Interviewer: What surface of the target does the binder cover?

Designer: A patch of short helices and connecting loops on an ankyrin repeat domain-containing protein from Burkholderia, mixing hydrophobic and charged side chains. All structures and binding effects here are computed, not measured.

Interviewer: The target sequence is MTTATLNALRDALSNDDFDTISSLIKEIRGTSVLNVALDGNGRTALMTAILYGCSVKTVARLLFAGADLNARNIHGRTAFHEAVRLADDVNTEGIVKLFINAGADLDAIDNDGWSVRDRLDDMGYTMTNLAIAA

The 75-residue minibinder starts as MSPAARAFRELFPRAPARALRVAVRLAFAAYLDRNPRPPGGRIPFDPEDLPLEDLIDGLYERAPLEELRREYGPR

Structure prediction before any mutation:
């Protein structure tokens, strides 16, 4: 895949342009390009979608195309770590449920010693309100 | 519109609301990268809890500012 394709994907993510994102994903599905870093911070497309505040629909599209939810940026953070760091009232709950249902590890530690579970606790998410066994 | 987003509107007067929210998110992310373990051991929940100066500094240092200024900045 070319630099032009990666730039197009980054641009589409910045606008949450689902139709363009979906078309680009069809071209790169099943290749390593879906999971390459898009910037010097080691952010994949999945992490970039989180950074830009894309909707749950866009995040789900990337995940189901094979985006690696365990990939880590230069800070040791996965997309899930970034999602709970950059929480908002519109998308975060849906994204949290999506990642949990996809089998994300709540207890993986980033380079600063933080887990997703630590942040969810600070946010007031209990295992009950996330439908996770206590 | 939040006070931070309104202040960023002065920097990006042609930006739609989504672009302003993205700018605040980029600035907040930059702040958190500089301050991974703030006093009290907890990550701030809300960019509005930060001094506006810290958000603006984060935006200029770590955001794709050239792209945002080209698309949304003053003429």
């Amino acid at each position: 895949m070319t630099t032009a394709t990666l730039n197009a994907l980054r641009d589409a993510l910045s606008n949450d342009d689902f139709d363009t994102i979906s078309s680009l994903i069809k071209e790169i599905r099943g290749t390593s390009v879906l999971n390459v870093a898009l910037d010097g911070n080691g952010r994949t497309a999945l992490m970039t979608a989180i950074l830009y505040g894309c909707s749950v629909k866009t995040v789900a599209r990337l995940l189901f195309a094979g985006a690696d939810l365990n990939a880590r940026n230069i800070h040791g953070r996965t997309a899930f770590h970034e999602a709970v760091r950059l929480a908002d009232d519109v998308n975060t709950e849906g994204i949290v449920k999506l990642f949990i249902n996809a089998g994300a590890d709540l207890d993986a530690i980033d380079n600063d010693g933080w887990s997703v579970r630590d942040r969810l606790d600070d946010m007031g998410y209990t295992m009950t309100n996330l439908a996770i066994a206590a | 519109m939040s006070p931070a987003a309104r202040a960023f509107r002065e920097l990006f007067p042609r930006a739609p609301a989504r672009a302003l929210r993205v700018a605040v998110r980029l600035a907040f992310a930059a702040y958190l990268d500089r301050n991974p373990r703030p006093p009290g051991g907890r990550i701030p929940f809300d960019p509005e809890d930060l001094p506006l100066e810290d958000l603006i500094d984060g935006l200029y240092e770590r955001a794709p500012l050239e792209e945002l200024r080209r698309e949304y900045g003053p003429r």

Each variant is compared with the parent sequence, the best design so far. Does the p.Leu26Gly/p.Gly41Phe/p.Phe45Ser variant bind the target less well?

Designer: Yes, less well, by prediction. The binder's helix 2 loses a leucine to glycine, which tends to destabilize helices, while loop positions 41 and 45 gain and lose an aromatic ring. Neither design settles reliably on the target, so contacts offer no explanation.

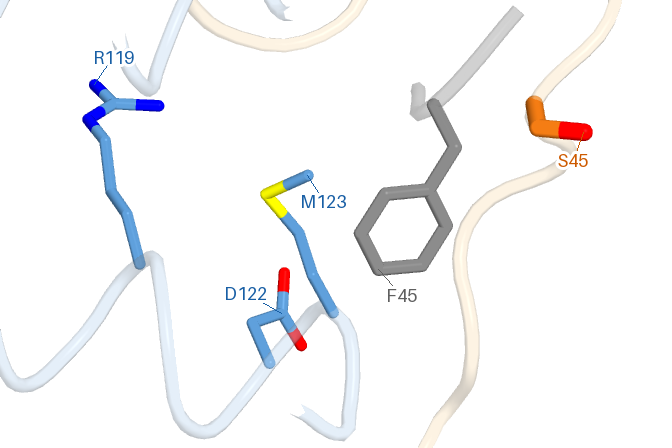
The p.Phe45Ser edit near target Arg119, Asp122 and Met123, with the old side chain gray, the new one orange and target residues blue. In every panel, a dashed line is a polar contact in that particular model; a bond that most other predictions lack is treated as absent in the text.

Interviewer: Is binding impaired by p.Val22Leu/p.Leu26Phe/p.Phe45Leu?

Designer: Yes, it is predicted to be. Two hydrophobic side chains on helix 2 grow and one in the loop shrinks, but the binder's placement stays uncertain.

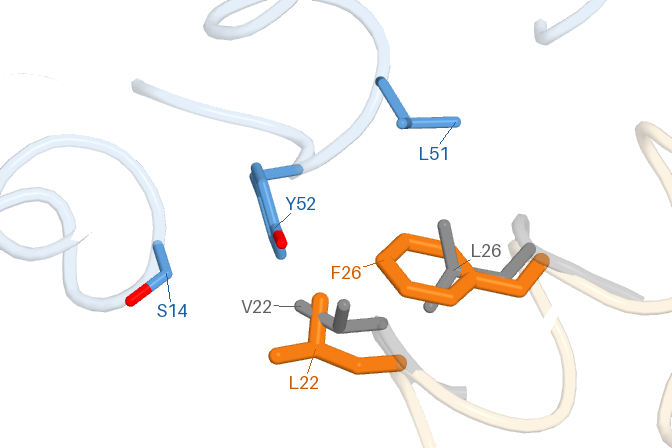
The p.Val22Leu/p.Leu26Phe edits near target Ser14, Leu51 and Tyr52.

Interviewer: Would p.Ser2Arg/p.Arg42Pro make a stronger or a weaker candidate?

Designer: Weaker, the prediction suggests. One loop gains a positive charge near the start of the chain, and another trades its arginine for a rigid proline. No dependable interface emerges.

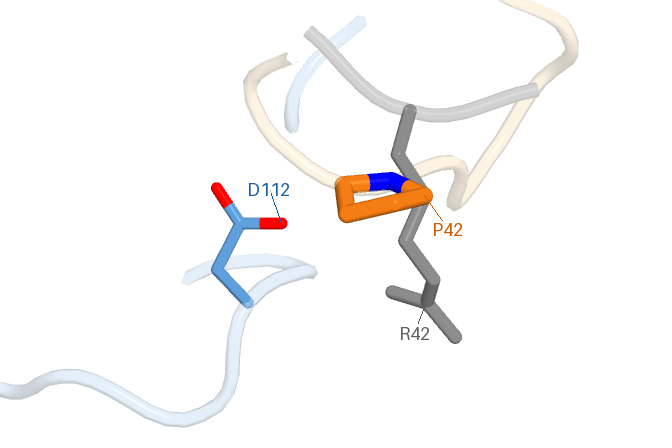
The p.Arg42Pro edit near target Asp112, with the old binder overlaid on the new pose.

Interviewer: Were the binder to carry p.Arg25Met/p.Leu32Met/p.Glu67Arg, how would it fare?

Designer: Likely worse than the parent sequence. Helix 2 takes two flexible methionines, losing a charge, and a charge on helix 4 is reversed. With both poses uncertain, I can't single out a cause.

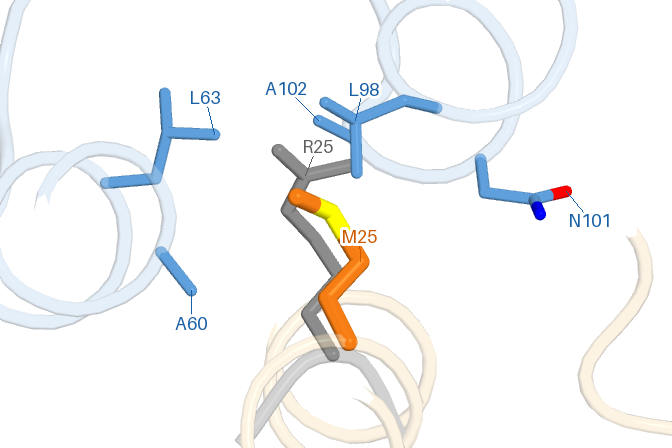
The p.Arg25Met edit near target Leu63, Leu98 and Asn101, with the old binder overlaid on the new pose.

Interviewer: What binding outcome is expected for p.Arg25Tyr/p.Asp33Gln?

Designer: Likely impaired. Helix 2 exchanges a positive and a negative side chain for neutral ones, which can hydrogen bond but cannot form salt bridges. Its position on the target remains unresolved.

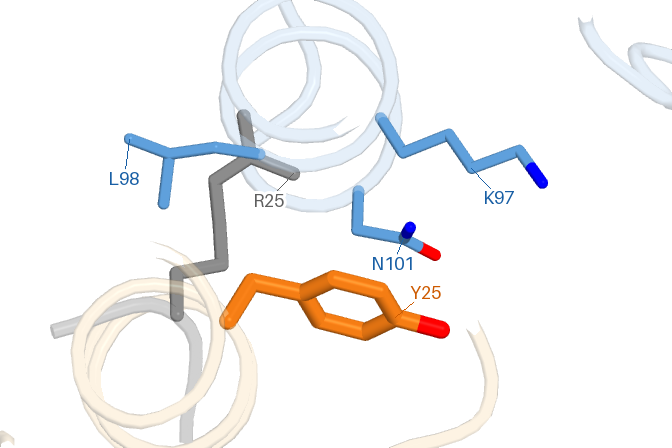
The p.Arg25Tyr edit near target Lys97, Leu98 and Asn101, with the old binder overlaid on the new pose.

Interviewer: Does p.Asp33Gln alone cost us anything?

Designer: Yes, predicted binding drops. Swapping this short acid for a longer, neutral amide is unfavorable by itself. The charge may matter, though there are no trustworthy contacts to show why.

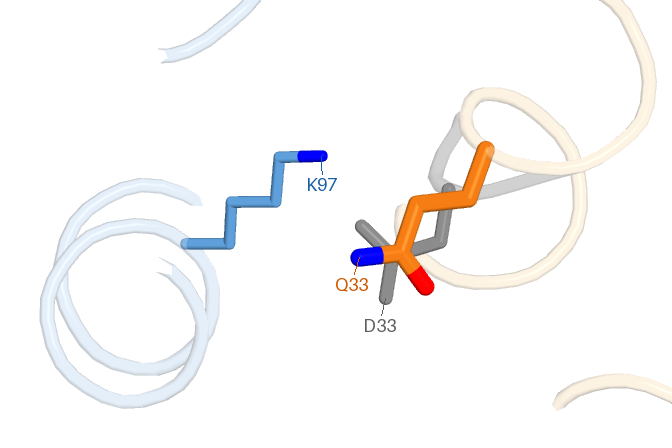
The p.Asp33Gln edit near target Lys97, with the old binder overlaid on the new pose.

Interviewer: Does the p.Arg25Glu/p.Leu26Ile variant bind less well?

Designer: Yes, in the prediction. It reverses a charge on helix 2 and puts a beta-branched side chain next door, again without a settled pose. Every variant replacing Arg25 so far has fallen behind, but always with other edits present.

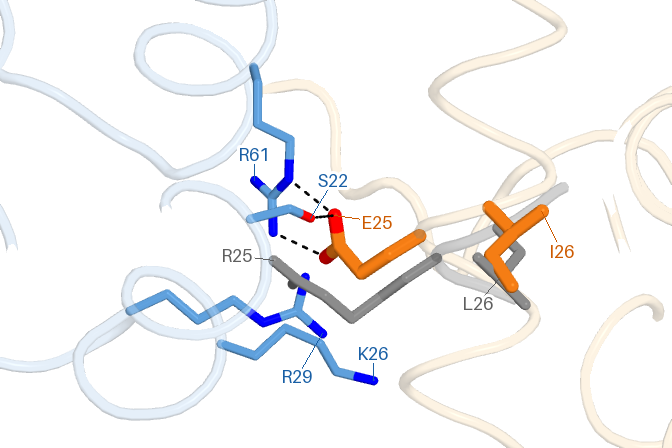
The p.Arg25Glu/p.Leu26Ile edits near target Lys26, Arg29 and Arg61, with the old binder overlaid on the new pose.

Interviewer: Is binding impaired by p.Arg37Tyr/p.Glu67Phe?

Designer: Yes, computed binding suffers. Aromatic rings replace charges in a loop and on helix 4, but neither has a reliable partner on the target. The starting design remains the parent sequence.

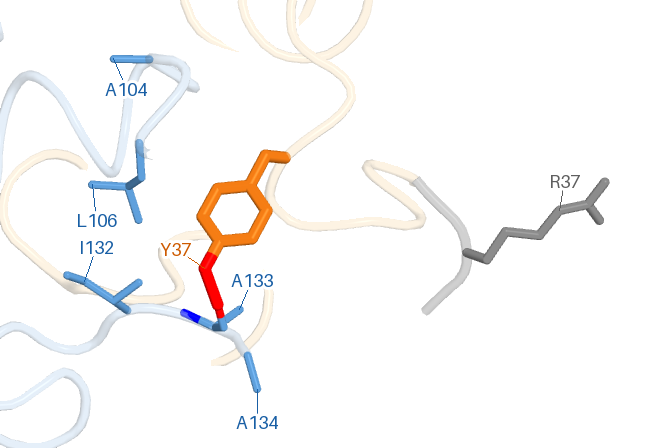
The p.Arg37Tyr edit near target Leu106, Ile132 and Ala133, with the old binder overlaid on the new pose.

Interviewer: Would p.Asp46Arg make a stronger or a weaker candidate?

Designer: Stronger, the prediction suggests, and the binder now takes a defined position. Yet the new loop arginine makes no consistent contact with the target, so contacts don't explain the gain. The charge reversal might act indirectly, through the loop's shape or the overall electrostatics. This becomes the parent sequence.

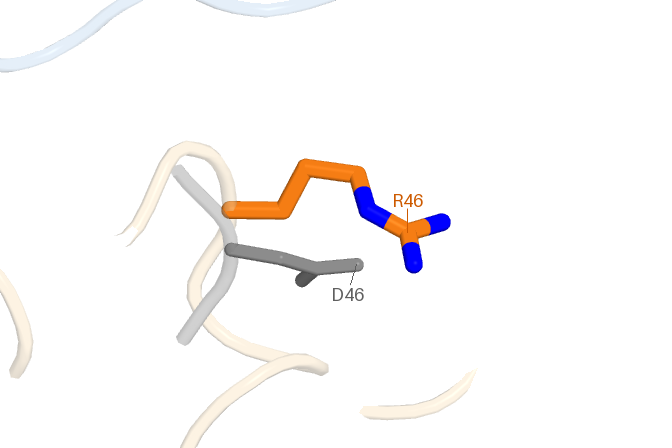
The p.Asp46Arg edit, with no target residue close enough to be drawn.

Interviewer: Were it to carry p.Phe28His, how would it fare?

Designer: Likely worse. Phe28, on the binder's helix 2, rests against target Leu86, and with histidine the pose turns uncertain. A smaller, more polar ring is probably a poorer partner for leucine, so phenylalanine stays.

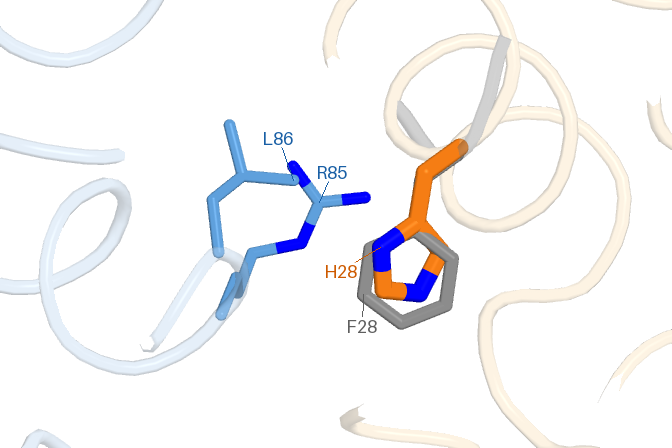
The p.Phe28His edit near target Arg85 and Leu86.

Interviewer: What is the expected outcome of p.Leu26Val/p.Glu71Lys?

Designer: Likely improved. On helix 2, Leu26 touches target Leu51, whereas Val26 meets both Leu51 and Tyr52, perhaps because the shorter side chain lets the helix sit closer. Position 71, on helix 4, has no lasting target contact before or after.

Elsewhere, binder Asp33 gains a salt bridge with target Arg43. Binder Arg18 loses its hydrogen bond to the backbone of target Asn15, and binder Arg21 loses one to the Gly53 backbone, along with a salt bridge to Asp88. Neither edit is tested alone, and both carry forward.

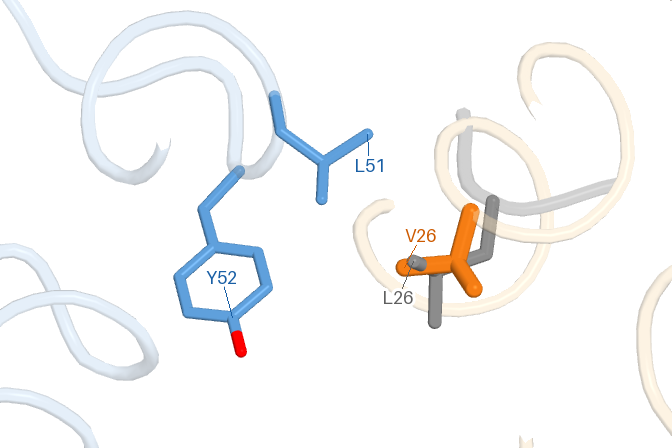
The p.Leu26Val edit near target Leu51 and Tyr52.

Interviewer: Does p.Arg25Ile/p.Asp33Trp/p.Pro44Trp cost us anything?

Designer: Yes, a great deal of predicted binding, and the pose is no longer dependable. In the parent sequence, Arg25 hydrogen bonds to the backbone of target Ile50, Leu51 and Leu86, lies against Gly53 and forms a salt bridge with Asp88. Asp33 pairs with target Arg43, Arg77 and Arg85 and touches His75. Isoleucine and tryptophan cannot reproduce those charged networks, which plausibly matters more than replacing loop residue Pro44, which only grazes target Arg119.

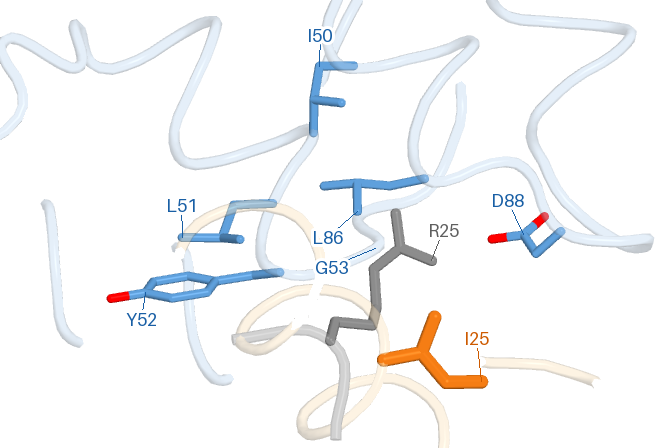
The p.Arg25Ile edit near target Ile50, Leu51, Leu86 and Asp88, with the variant overlaid on the earlier pose.

Interviewer: Does the p.Val22Ile/p.Arg25Leu/p.Pro36Asp variant bind less well?

Designer: Yes, far less well by prediction, with no clear placement. Val22, which sits against target Tyr52, gets bulkier. Loop residue Pro36, which brushes target Asp112, becomes an acid that could repel it. And leucine at 25 has no side-chain hydrogen bond donors to offer the target's backbone. Any of these could contribute.

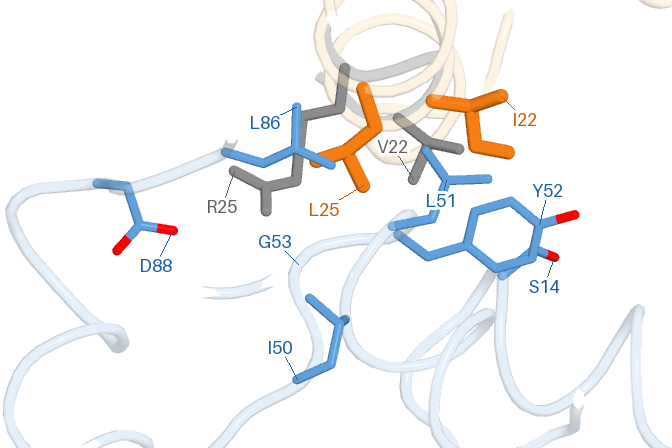
The p.Val22Ile/p.Arg25Leu edits near target Leu51, Tyr52 and Asp88, with the variant overlaid on the earlier pose.

Interviewer: Is binding impaired by p.Val22Pro/p.Arg25Leu/p.Leu32Val?

Designer: Yes, severely in the model, and the pose is again doubtful. Proline may distort helix 2 where it meets target Tyr52, and valine shortens the side chain lying along target Arg85. Losing Arg25 is common to these three large setbacks, so I suspect it, though no variant isolates it. The parent sequence is unchanged.

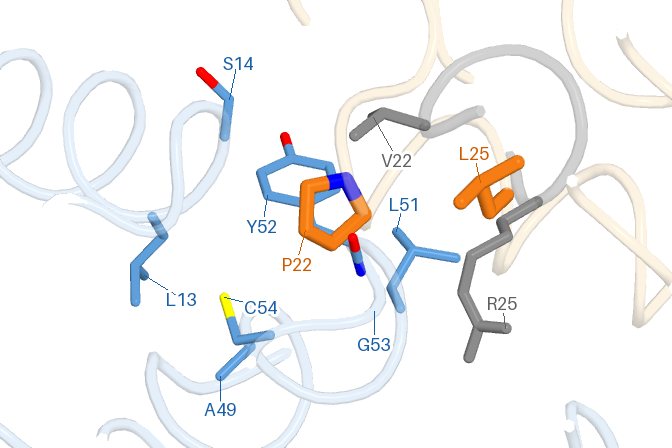
The p.Val22Pro/p.Arg25Leu edits near target Leu51, Tyr52 and Gly53, with the variant overlaid on the earlier pose.

Interviewer: Would p.Ile43Arg/p.Phe45Lys/p.Ile56Leu make a stronger or a weaker candidate?

Designer: Much stronger, the prediction suggests. In the binder's loop, Phe45 has no stable contact, but Lys45 lies against target Met123, plausibly using the hydrocarbon part of its chain. Ile43 skims target Arg119 and Asp122, while its arginine replacement holds no persistent contact here. Neither does position 56, on helix 3, in either form.

Binder Arg18 also regains its hydrogen bond to the target's Asn15 backbone, and Pro39 takes over from Arg37 against target Trp114. The loop seems to reseat, perhaps helped by positive charge near the target's Asp122. The edits share the credit and all enter the parent sequence.

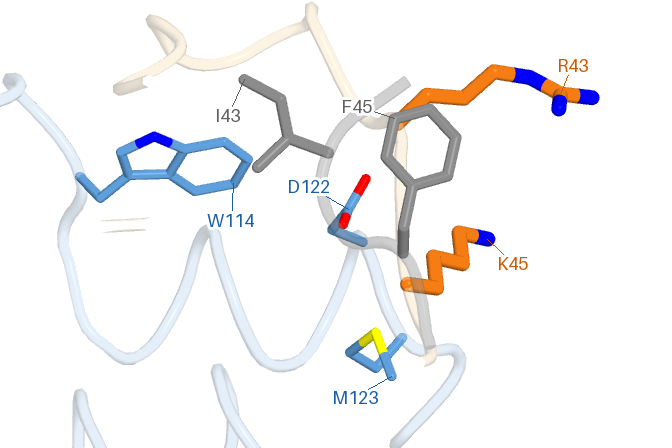
The p.Ile43Arg/p.Phe45Lys edits near target Trp114, Asp122 and Met123.

Interviewer: Were the binder to carry p.Asp33Pro, how would it fare?

Designer: Likely far worse. Asp33 forms salt bridges with target Arg77 and Arg85 and touches His75, and with proline no reliable pose remains. Proline could disturb helix 2 as well as removing the charge. Since glutamine also does worse here, in the starting design, I infer that the acid itself is valuable.

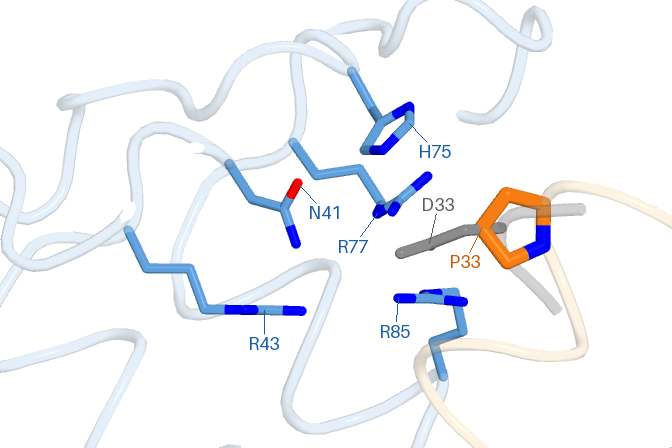
The p.Asp33Pro edit near target His75, Arg77 and Arg85, with the variant overlaid on the earlier pose.

Interviewer: What outcome is expected for p.Arg42Ala/p.Arg62Gln?

Designer: Likely improved. Arg62, on the binder's helix 3, sits close to target Arg43, positive against positive. Neutral Gln62 just brushes target Asn41 instead. Loop position 42 has no regular contact as arginine or alanine. Relief of repulsion is a reasonable explanation, though the edits aren't separated. Both are kept.

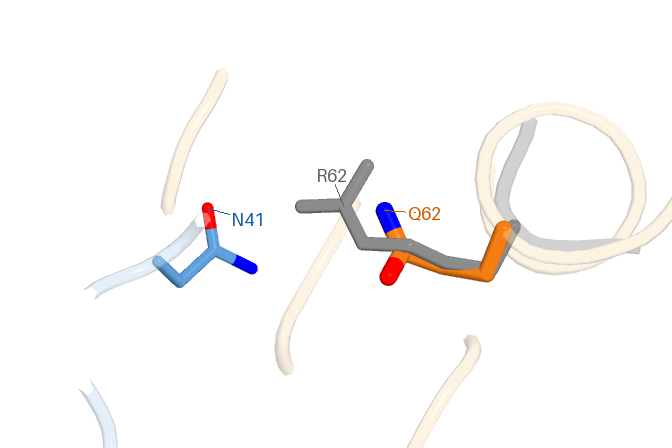
The p.Arg62Gln edit near target Asn41.

Interviewer: Which design is best overall?

Designer: That one, carrying p.Leu26Val/p.Arg42Ala/p.Ile43Arg/p.Phe45Lys/p.Asp46Arg/p.Ile56Leu/p.Arg62Gln/p.Glu71Lys. It is predicted to bind far better than the start, with a confidently modelled interface.

Its sequence is MSPAARAFRELFPRAPARALRVAVRVAFAAYLDRNPRPPGGARPKRPEDLPLEDLLDGLYEQAPLEELRRKYGPR

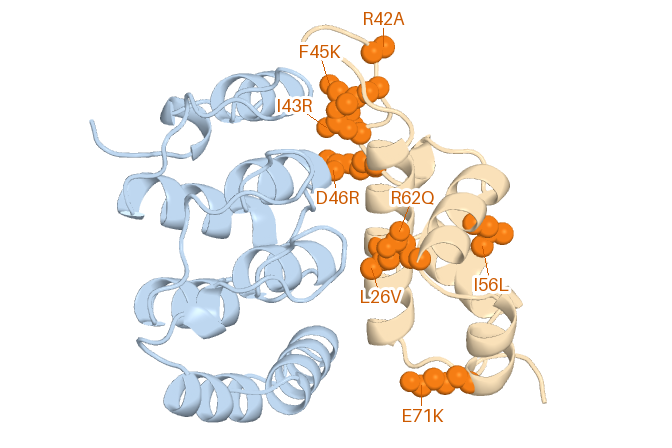
The final complex, with the target pale blue, the binder pale orange and side chains that differ from the start as orange spheres.

Interviewer: So what does this target want from a binder?

Designer: The predictions favor a helix with charged anchors around a hydrophobic face. Binder Arg25 reaches the backbone of target Ile50, Leu51 and Leu86 and pairs with Asp88. Binder Arg18 hydrogen bonds to the backbone of target Leu13, Ser14 and Tyr52, and binder Asp33 answers target Arg77 and Arg85. Between them, compact valines at 22 and 26 cover the target's Leu51 and Tyr52 patch, Phe28 and Ala29 cover Leu86, and Leu32 lies along Arg85.

The following loop extends the interface. Binder Arg37 hydrogen bonds through its backbone to target Trp114, and Pro39 rests on Gly113 and Trp114. Long, positive side chains suit its far end: binder Arg43 now pairs with target Asp122, despite Arg119 nearby, and Lys45 hydrogen bonds to the Asp122 backbone while lying against Met123. Arginine is also favored at 46, for reasons the contacts don't reveal.

The predictions argue against removing the charge at 33, putting histidine at 28 or introducing proline into helix 2. On evidence from combined edits, they also discourage replacing Arg25 or leaving a positive charge at 62, beside the target's Arg43.